User: What surface does the binder cover? It is an antibody Fv, and its target is an N-acetyltransferase from Gammaproteobacteria.

Target: METGYEDIYADEPYFDIEVQEQRVLLHMLYVPPHKRKLGLGHALFLKLLSELPPTIEYIRLRSAELGSGCTMSFWQSLGFTSAYTNCDPEDEGKILHLAVNGFALPPVEALCDNEERHHIFD

Starting Fv: VH: EVQLVESGGGLVQPGGSLRLSCAASGFSISSYDMHWVRQAPGKGLEWLGEISIKFDDTDYADSVKGRFTISADTSKNTAYLQMNSLRAEDTAVYYCARNLGPLSFSYFAYWGQGTLVTVSS VL: DIQMTQSPSSLSASVGDRVTITCRASQDIIYLLAWYQQKPGKAPKLLIYSADTLQSGVPSRFSGSGSGTDFTLTISSLQPEDFATYYCQQDFDTPVTFGQGTKVEIK

Folding the sequences together gives this model.
């Protein structure tokens, strides 16, 4: 139950999160392929937002290529922005964040230094 | 096998208090949202609220907000409904229910047998 | 709050009949709808979730359809054990709400 979400993948949208004191790491927002294009990803995200404790200041995620679409576009439509500035201005970082509950986002940092990558998402 | 067992129902006077228990087995309540639903005699189903242990969060229907409190004890794998300032219209069978899957939309796949609360002089 | 309106409020049918119950949401809920069966003195039993997905252990004579605001529960060949009250339920938005119920009586 704590791990191994494979049993859920077949039928239902779900989210997989890690709750920390001031932030939520969103590890997965899954919509089964046959249920995509119906606004369920947006609806499931709104459900997540409605459940957040008031102490959570932001949500952070790594945009992953799931299925056929550009997941960056989906997250941007929800208001997510890059947590890091790329050295290449045409290549946005895949670590995104969204401020919630009226808080400010953490500083945006350059992603040119690989030492920052693990610390950033963790 | 997933099971939910309510207890604590009974007769109580208006203005009184009562605490219901929902003992869960076959799963950990820390992984699922737990819900309370009631049904007045001869009436339909009314959702009362939920607890999400993962988020340490509760939510309530307007009809019971401020009077009812949902809580849980993960060491006993048990959810609770504390009912205060009871009124005659709170007379109902009270069910606890669990979602089909964790961290998903609320489809109540598992229900307890219900416990009757009667609020009467 | 999202209002769920069922139709009809009651019906009588013979064993073997095709029975159709409808549920209308007051706003677009995509397909975030469940159907429950409740027999007297028993807890509700989940039949259909996500509008059209049959819960494990539910007979295949039950089916669901619809999206948006209009949903249908169909019993293709009514059996004596299908005498019950049926409820629809949405979880597109809080609070969770149920339809008022449809009582199915066997002639």

Reply: It covers a strand, a neighbouring helix and nearby loops, where hydrophobic side chains lie among charged ones. All structures and outcomes here are computed; none is measured. HC and LC mark the binder's heavy and light chains, and residues without either label are the target's. Numbering runs sequentially along each chain. Each variant is compared with the reference, the best design so far.

User: What does HC D56G+P102K do?

Reply: These positions lie in CDR-H2 and CDR-H3. The starting design cannot be placed reliably on the target, so their original contacts are unknown. The result is a predicted gain, and this variant becomes the reference. Neither new residue touches the target consistently, so their contacts do not explain it.

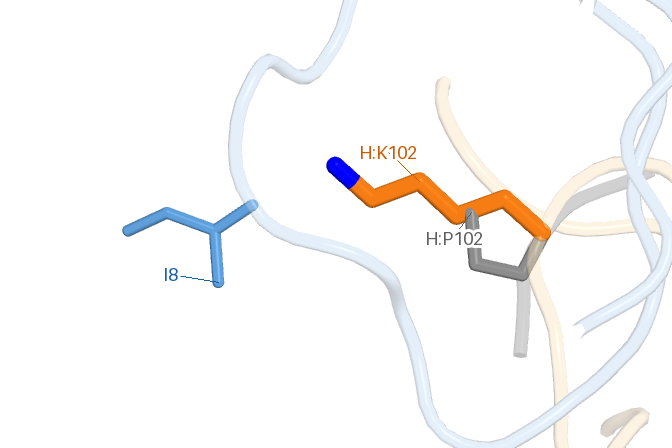
HC P102K near target I8, with the old side chain gray, the new one orange and the target blue. In every panel, a dashed line is a polar contact in that particular model; the description keeps to bonds found in a majority of the models.

User: What about HC K54I+L103Y+F105Y?

Reply: In CDR-H2, HC K54 rests against I17. In CDR-H3, HC L103 touches F15 and I17 and forms a backbone-to-backbone hydrogen bond with F15, while HC F105 contacts P13, L40, A43, L44 and K47. Predicted affinity is far lower, so the reference stays. No reliable binding arrangement remains. The tyrosines may be too large or polar for this patch, but no edit is isolated.

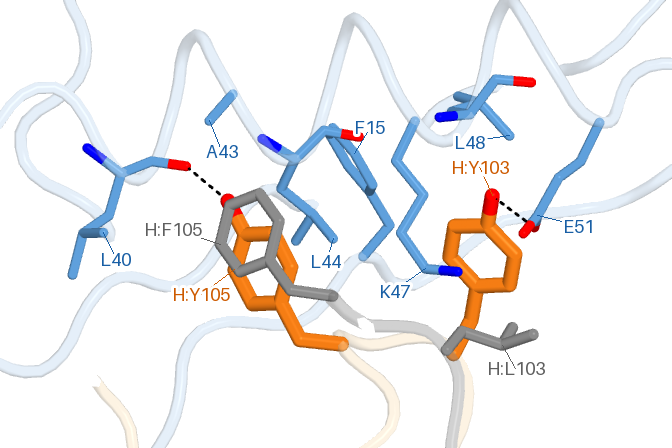
HC L103Y+F105Y with target F15, L40, A43, L44 and K47.

User: And HC D57E?

Reply: HC D57, in CDR-H2, lies against P53. The predicted effect is neutral, and the edit is dropped. Glutamate keeps the charge and the P53 contact, while LC L32 picks up L40 without evident benefit.

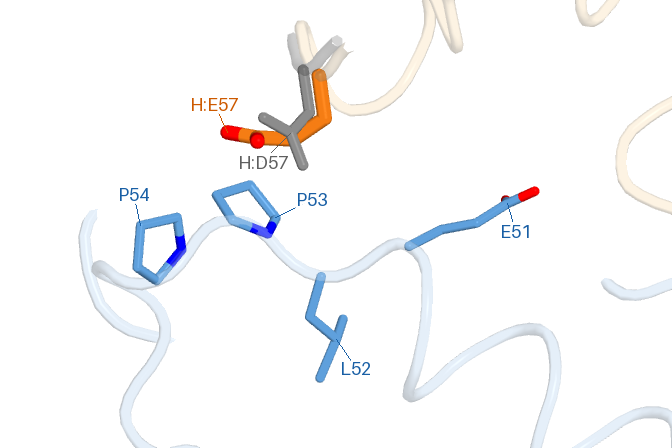
HC D57E beside target E51, L52 and P53.

User: How does HC K54I+S104T fare?

Reply: HC K54 touches I17, and HC S104 in CDR-H3 hydrogen-bonds to the P13 backbone. The predicted effect is positive, and both edits carry forward. HC T104 keeps that bond and adds contact with Y14, plausibly through its extra methyl group. HC I54 only grazes I17 and V19, while LC I30 and LC L32 gain contact with L40. Neither edit can be credited alone.

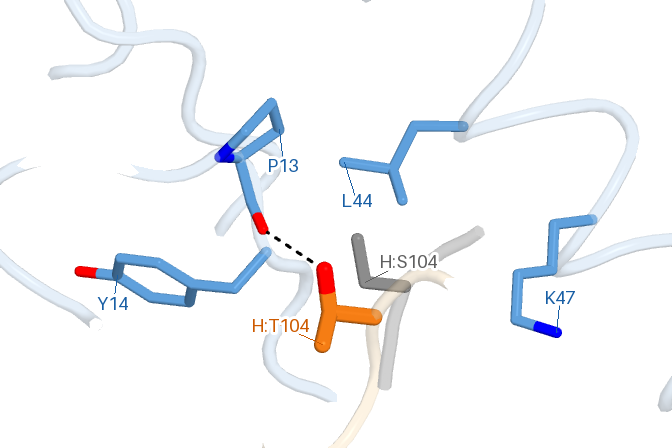
HC S104T with target P13, Y14, L44 and K47.

User: What happens with HC D57S?

Reply: In the current reference, HC D57 just brushes E51 and L52. Predicted affinity is higher, making this the reference. Serine hydrogen-bonds to the E51 backbone. Since glutamate brings no benefit here, a small neutral donor probably suits this acidic neighbourhood better than a carboxylate.

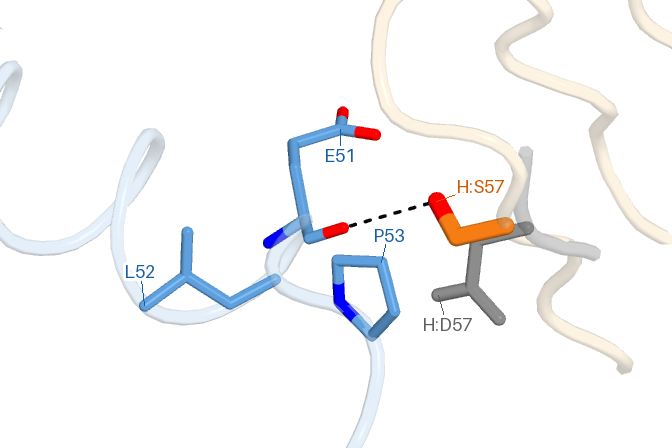
HC D57S beside target E51, L52 and P53.

User: And HC F55L?

Reply: HC F55, in CDR-H2, spans F15, I17, L48, E51, L52 and P53. Predicted affinity is about the same, so phenylalanine stays. Leucine touches only I17 and E51, and HC L100 gains contact with Y9. A smaller hydrophobic side chain seems sufficient despite its narrower reach.

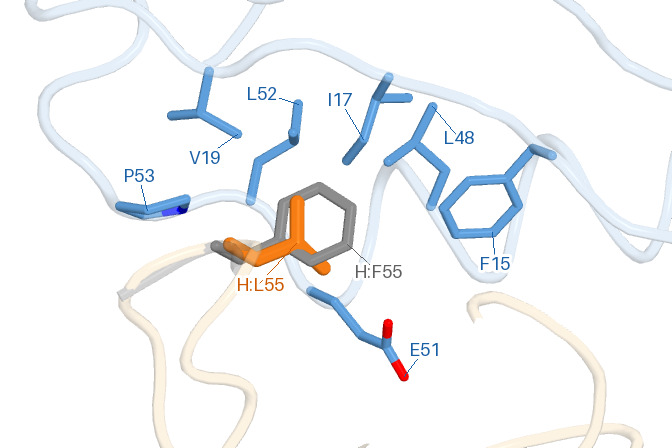
HC F55L with target F15, I17, L48 and E51.

User: What about the pair HC F55L+N99A?

Reply: HC F55 bridges strand and helix, whereas HC N99 in CDR-H3 has no lasting target contact. There is no clear predicted change, and neither edit is kept. Leucine again meets I17 and E51. Alanine makes no steady contact either, suggesting that the lost amide contributes little.

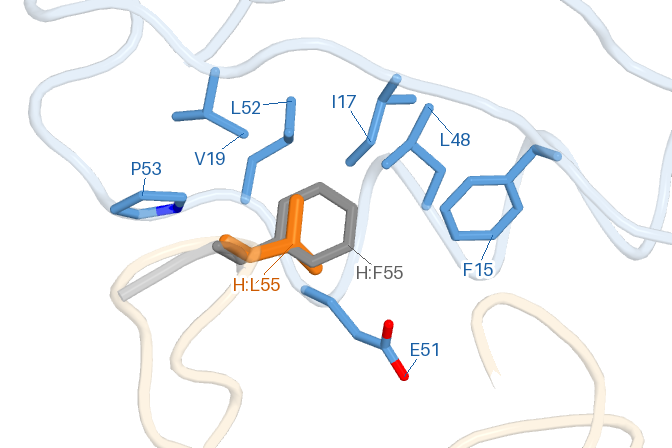
HC F55L near target I17, L48, E51 and P53.

User: What does HC I54V+F55Y+T104I do?

Reply: HC I54 touches I17, HC F55 covers its broad patch, and HC T104 bonds to the P13 backbone while contacting Y14. This gives a large predicted loss, and the reference stands. The binder can no longer be positioned with confidence. Isoleucine lacks threonine's hydroxyl, tyrosine adds one in largely hydrophobic surroundings, and valine has less reach. Any of these could contribute.

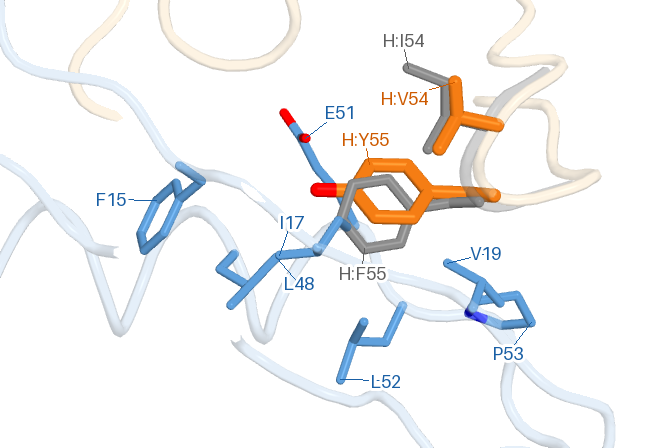
HC I54V+F55Y with target F15, I17, V19 and L48.

User: How about HC S106D + LC Y31I+T53S?

Reply: HC S106 in CDR-H3 hydrogen-bonds to K47. LC Y31 in CDR-L1 lies against K35, L38 and L40, and LC T53 in CDR-L2 skims E12. Together the edits give a predicted gain, and all enter the reference. HC D106 forms a salt bridge with K47, though it also sits near the like-charged E51. LC I31 retains K35 and L40, while LC S53 lightly meets E12 and K35. The salt bridge is a plausible cause, but its share cannot be separated from the others.

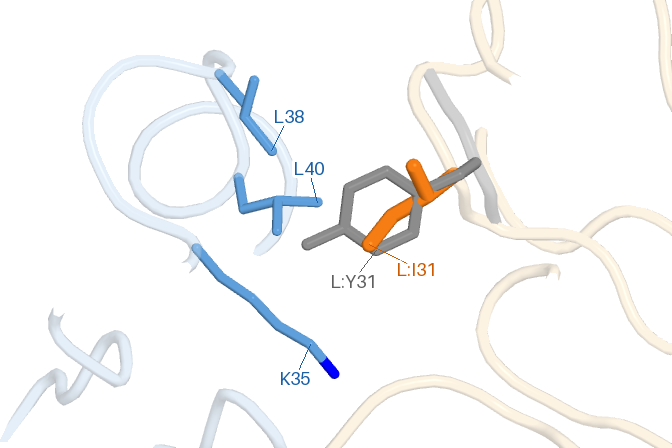
LC Y31I with target K35, L38 and L40.

User: And LC I30L+L32I?

Reply: Both sit in CDR-L1, where LC I30 contacts L38, G39 and L40, and LC L32 contacts L40. Predicted affinity holds level, so the reference is unchanged. Both replacements still reach L40, although LC L30 loses L38. This patch appears tolerant of different hydrophobic branching.

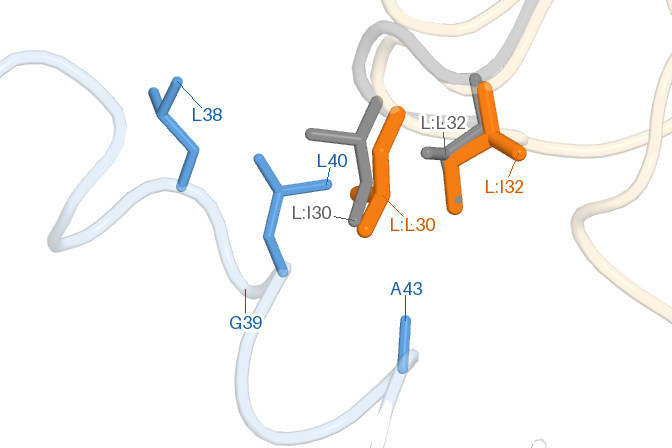
LC I30L+L32I with target L38, G39, L40 and A43.

User: What comes of HC I29V+F55L?

Reply: HC I29 in CDR-H1 has no persistent target contact, while HC F55 keeps its partners on the strand, helix and adjoining loop. The predicted effect is neutral, and the pair is set aside. Valine likewise makes no steady contact, and leucine holds I17 and E51, which again seems enough.

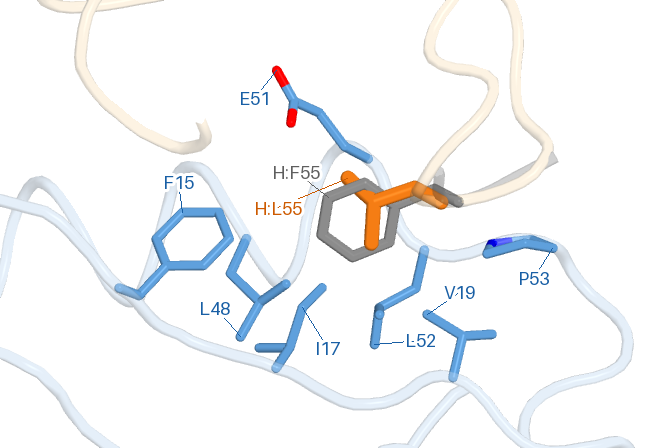
HC F55L beside target I17, E51, L52 and P53.

User: And HC F55L + LC L32I?

Reply: HC F55 covers the same patch, and LC L32 leans on L40. Neither a gain nor a loss is predicted, so the reference remains. HC L55 reaches I17, L48 and E51, and LC I32 keeps L40. Both swaps probably preserve adequate hydrophobic contact.

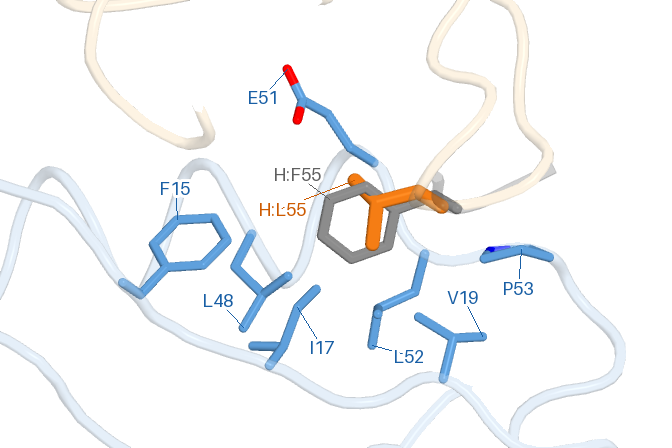
HC F55L among target F15, I17, L48 and E51.

User: What does HC F105M do?

Reply: HC F105 now sits against P13, A43, L44 and K47. Predicted affinity is lower, and phenylalanine is retained. Methionine keeps only L44 and K47. Elsewhere, HC L103 loses I17, and LC D91 loses its salt bridge with K47. The rigid ring may brace neighbouring contacts in a way that a flexible chain cannot.

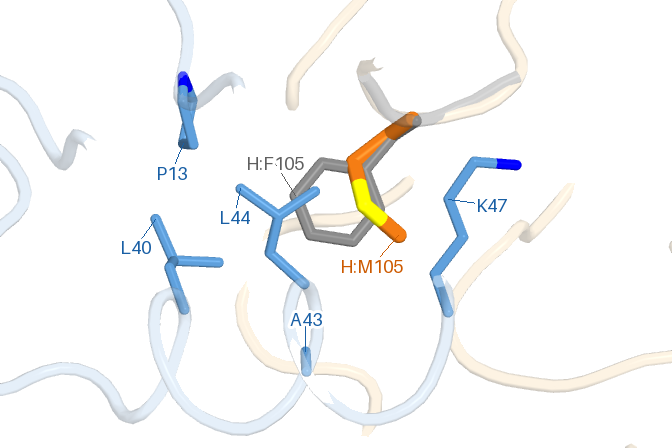
HC F105M with target P13, A43, L44 and K47.

User: What about HC I29V alone?

Reply: HC I29 has no stable partner on the target. Predicted affinity is essentially unchanged, and the edit is not adopted. Valine has no such partner either, which may explain the indifference. A salt bridge appears between HC K102 and E2 without evident benefit.

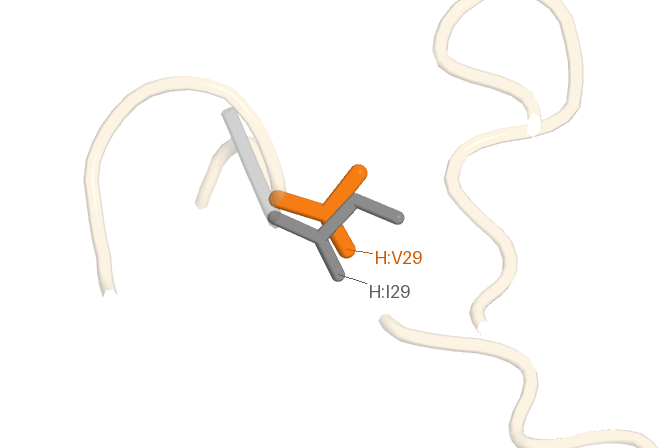
HC I29V, with no target residue close enough to draw.

User: And HC L103I+F105W?

Reply: HC L103 pairs with the F15 backbone and touches F15 and I17, while HC F105 meets P13, A43, L44 and K47. The predicted effect is strongly negative, so both edits are discarded. HC I103 preserves leucine's contacts, but HC W105 loses P13, and HC S57 loses its bond to E51. The larger ring may shift the binder, although isoleucine's branching could also matter.

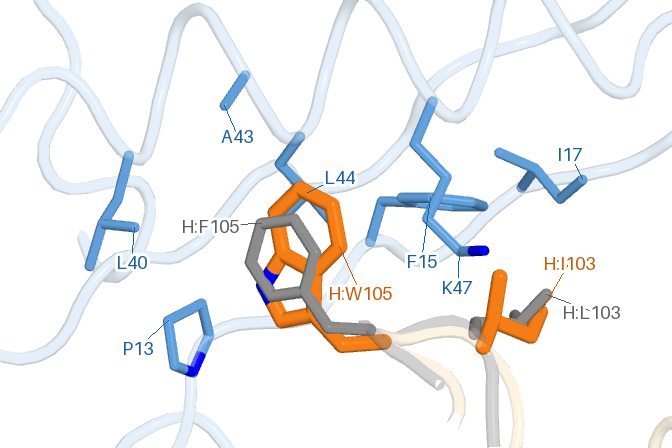
HC L103I+F105W with target P13, F15, I17, A43, L44 and K47.

User: Which design is best overall?

Reply: It carries HC K54I+D56G+D57S+P102K+S104T+S106D and LC Y31I+T53S. It shows a large predicted gain over the start, with moderate confidence in the modelled interface.

Final Fv: VH: EVQLVESGGGLVQPGGSLRLSCAASGFSISSYDMHWVRQAPGKGLEWLGEISIIFGSTDYADSVKGRFTISADTSKNTAYLQMNSLRAEDTAVYYCARNLGKLTFDYFAYWGQGTLVTVSS VL: DIQMTQSPSSLSASVGDRVTITCRASQDIIILLAWYQQKPGKAPKLLIYSADSLQSGVPSRFSGSGSGTDFTLTISSLQPEDFATYYCQQDFDTPVTFGQGTKVEIK

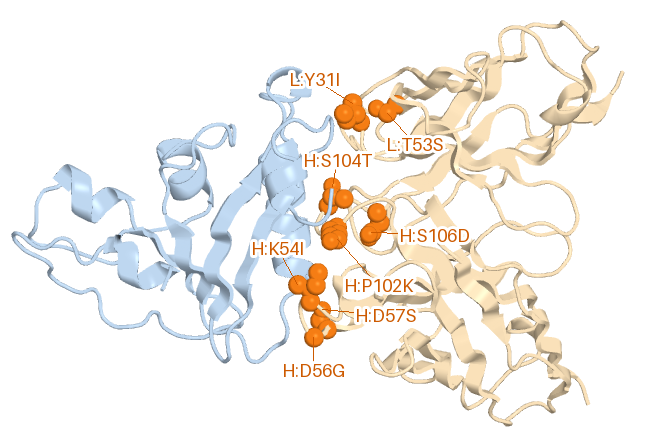
The final complex, with the target pale blue, the binder pale orange and side chains that differ from the start as orange spheres.

User: What does this target want from a binder?

Reply: The predictions favor a hydrophobic centre supported by hydrogen bonds to the target's backbone. In CDR-H3, that means leucine at HC 103 along F15 and I17, threonine at HC 104 bonding to P13, and phenylalanine at HC 105 against the helix. Around it, they favor serine at HC 57 for the E51 backbone, and aspartates at HC 106 and LC 91 facing K47. LC Y49 and LC S50 hold E12 through packing and a hydrogen bond, respectively.

There is more freedom at HC 55, where phenylalanine and leucine do about equally well beside HC I54, and at LC 30 to 32, where aliphatic side chains cover L40.

The predictions argue against methionine at HC 105 and an acid at HC 57. Larger rings at HC 103 or HC 105, tyrosine at HC 55 and removal of the HC 104 hydroxyl also look risky, though their predicted losses come only in combination with other edits.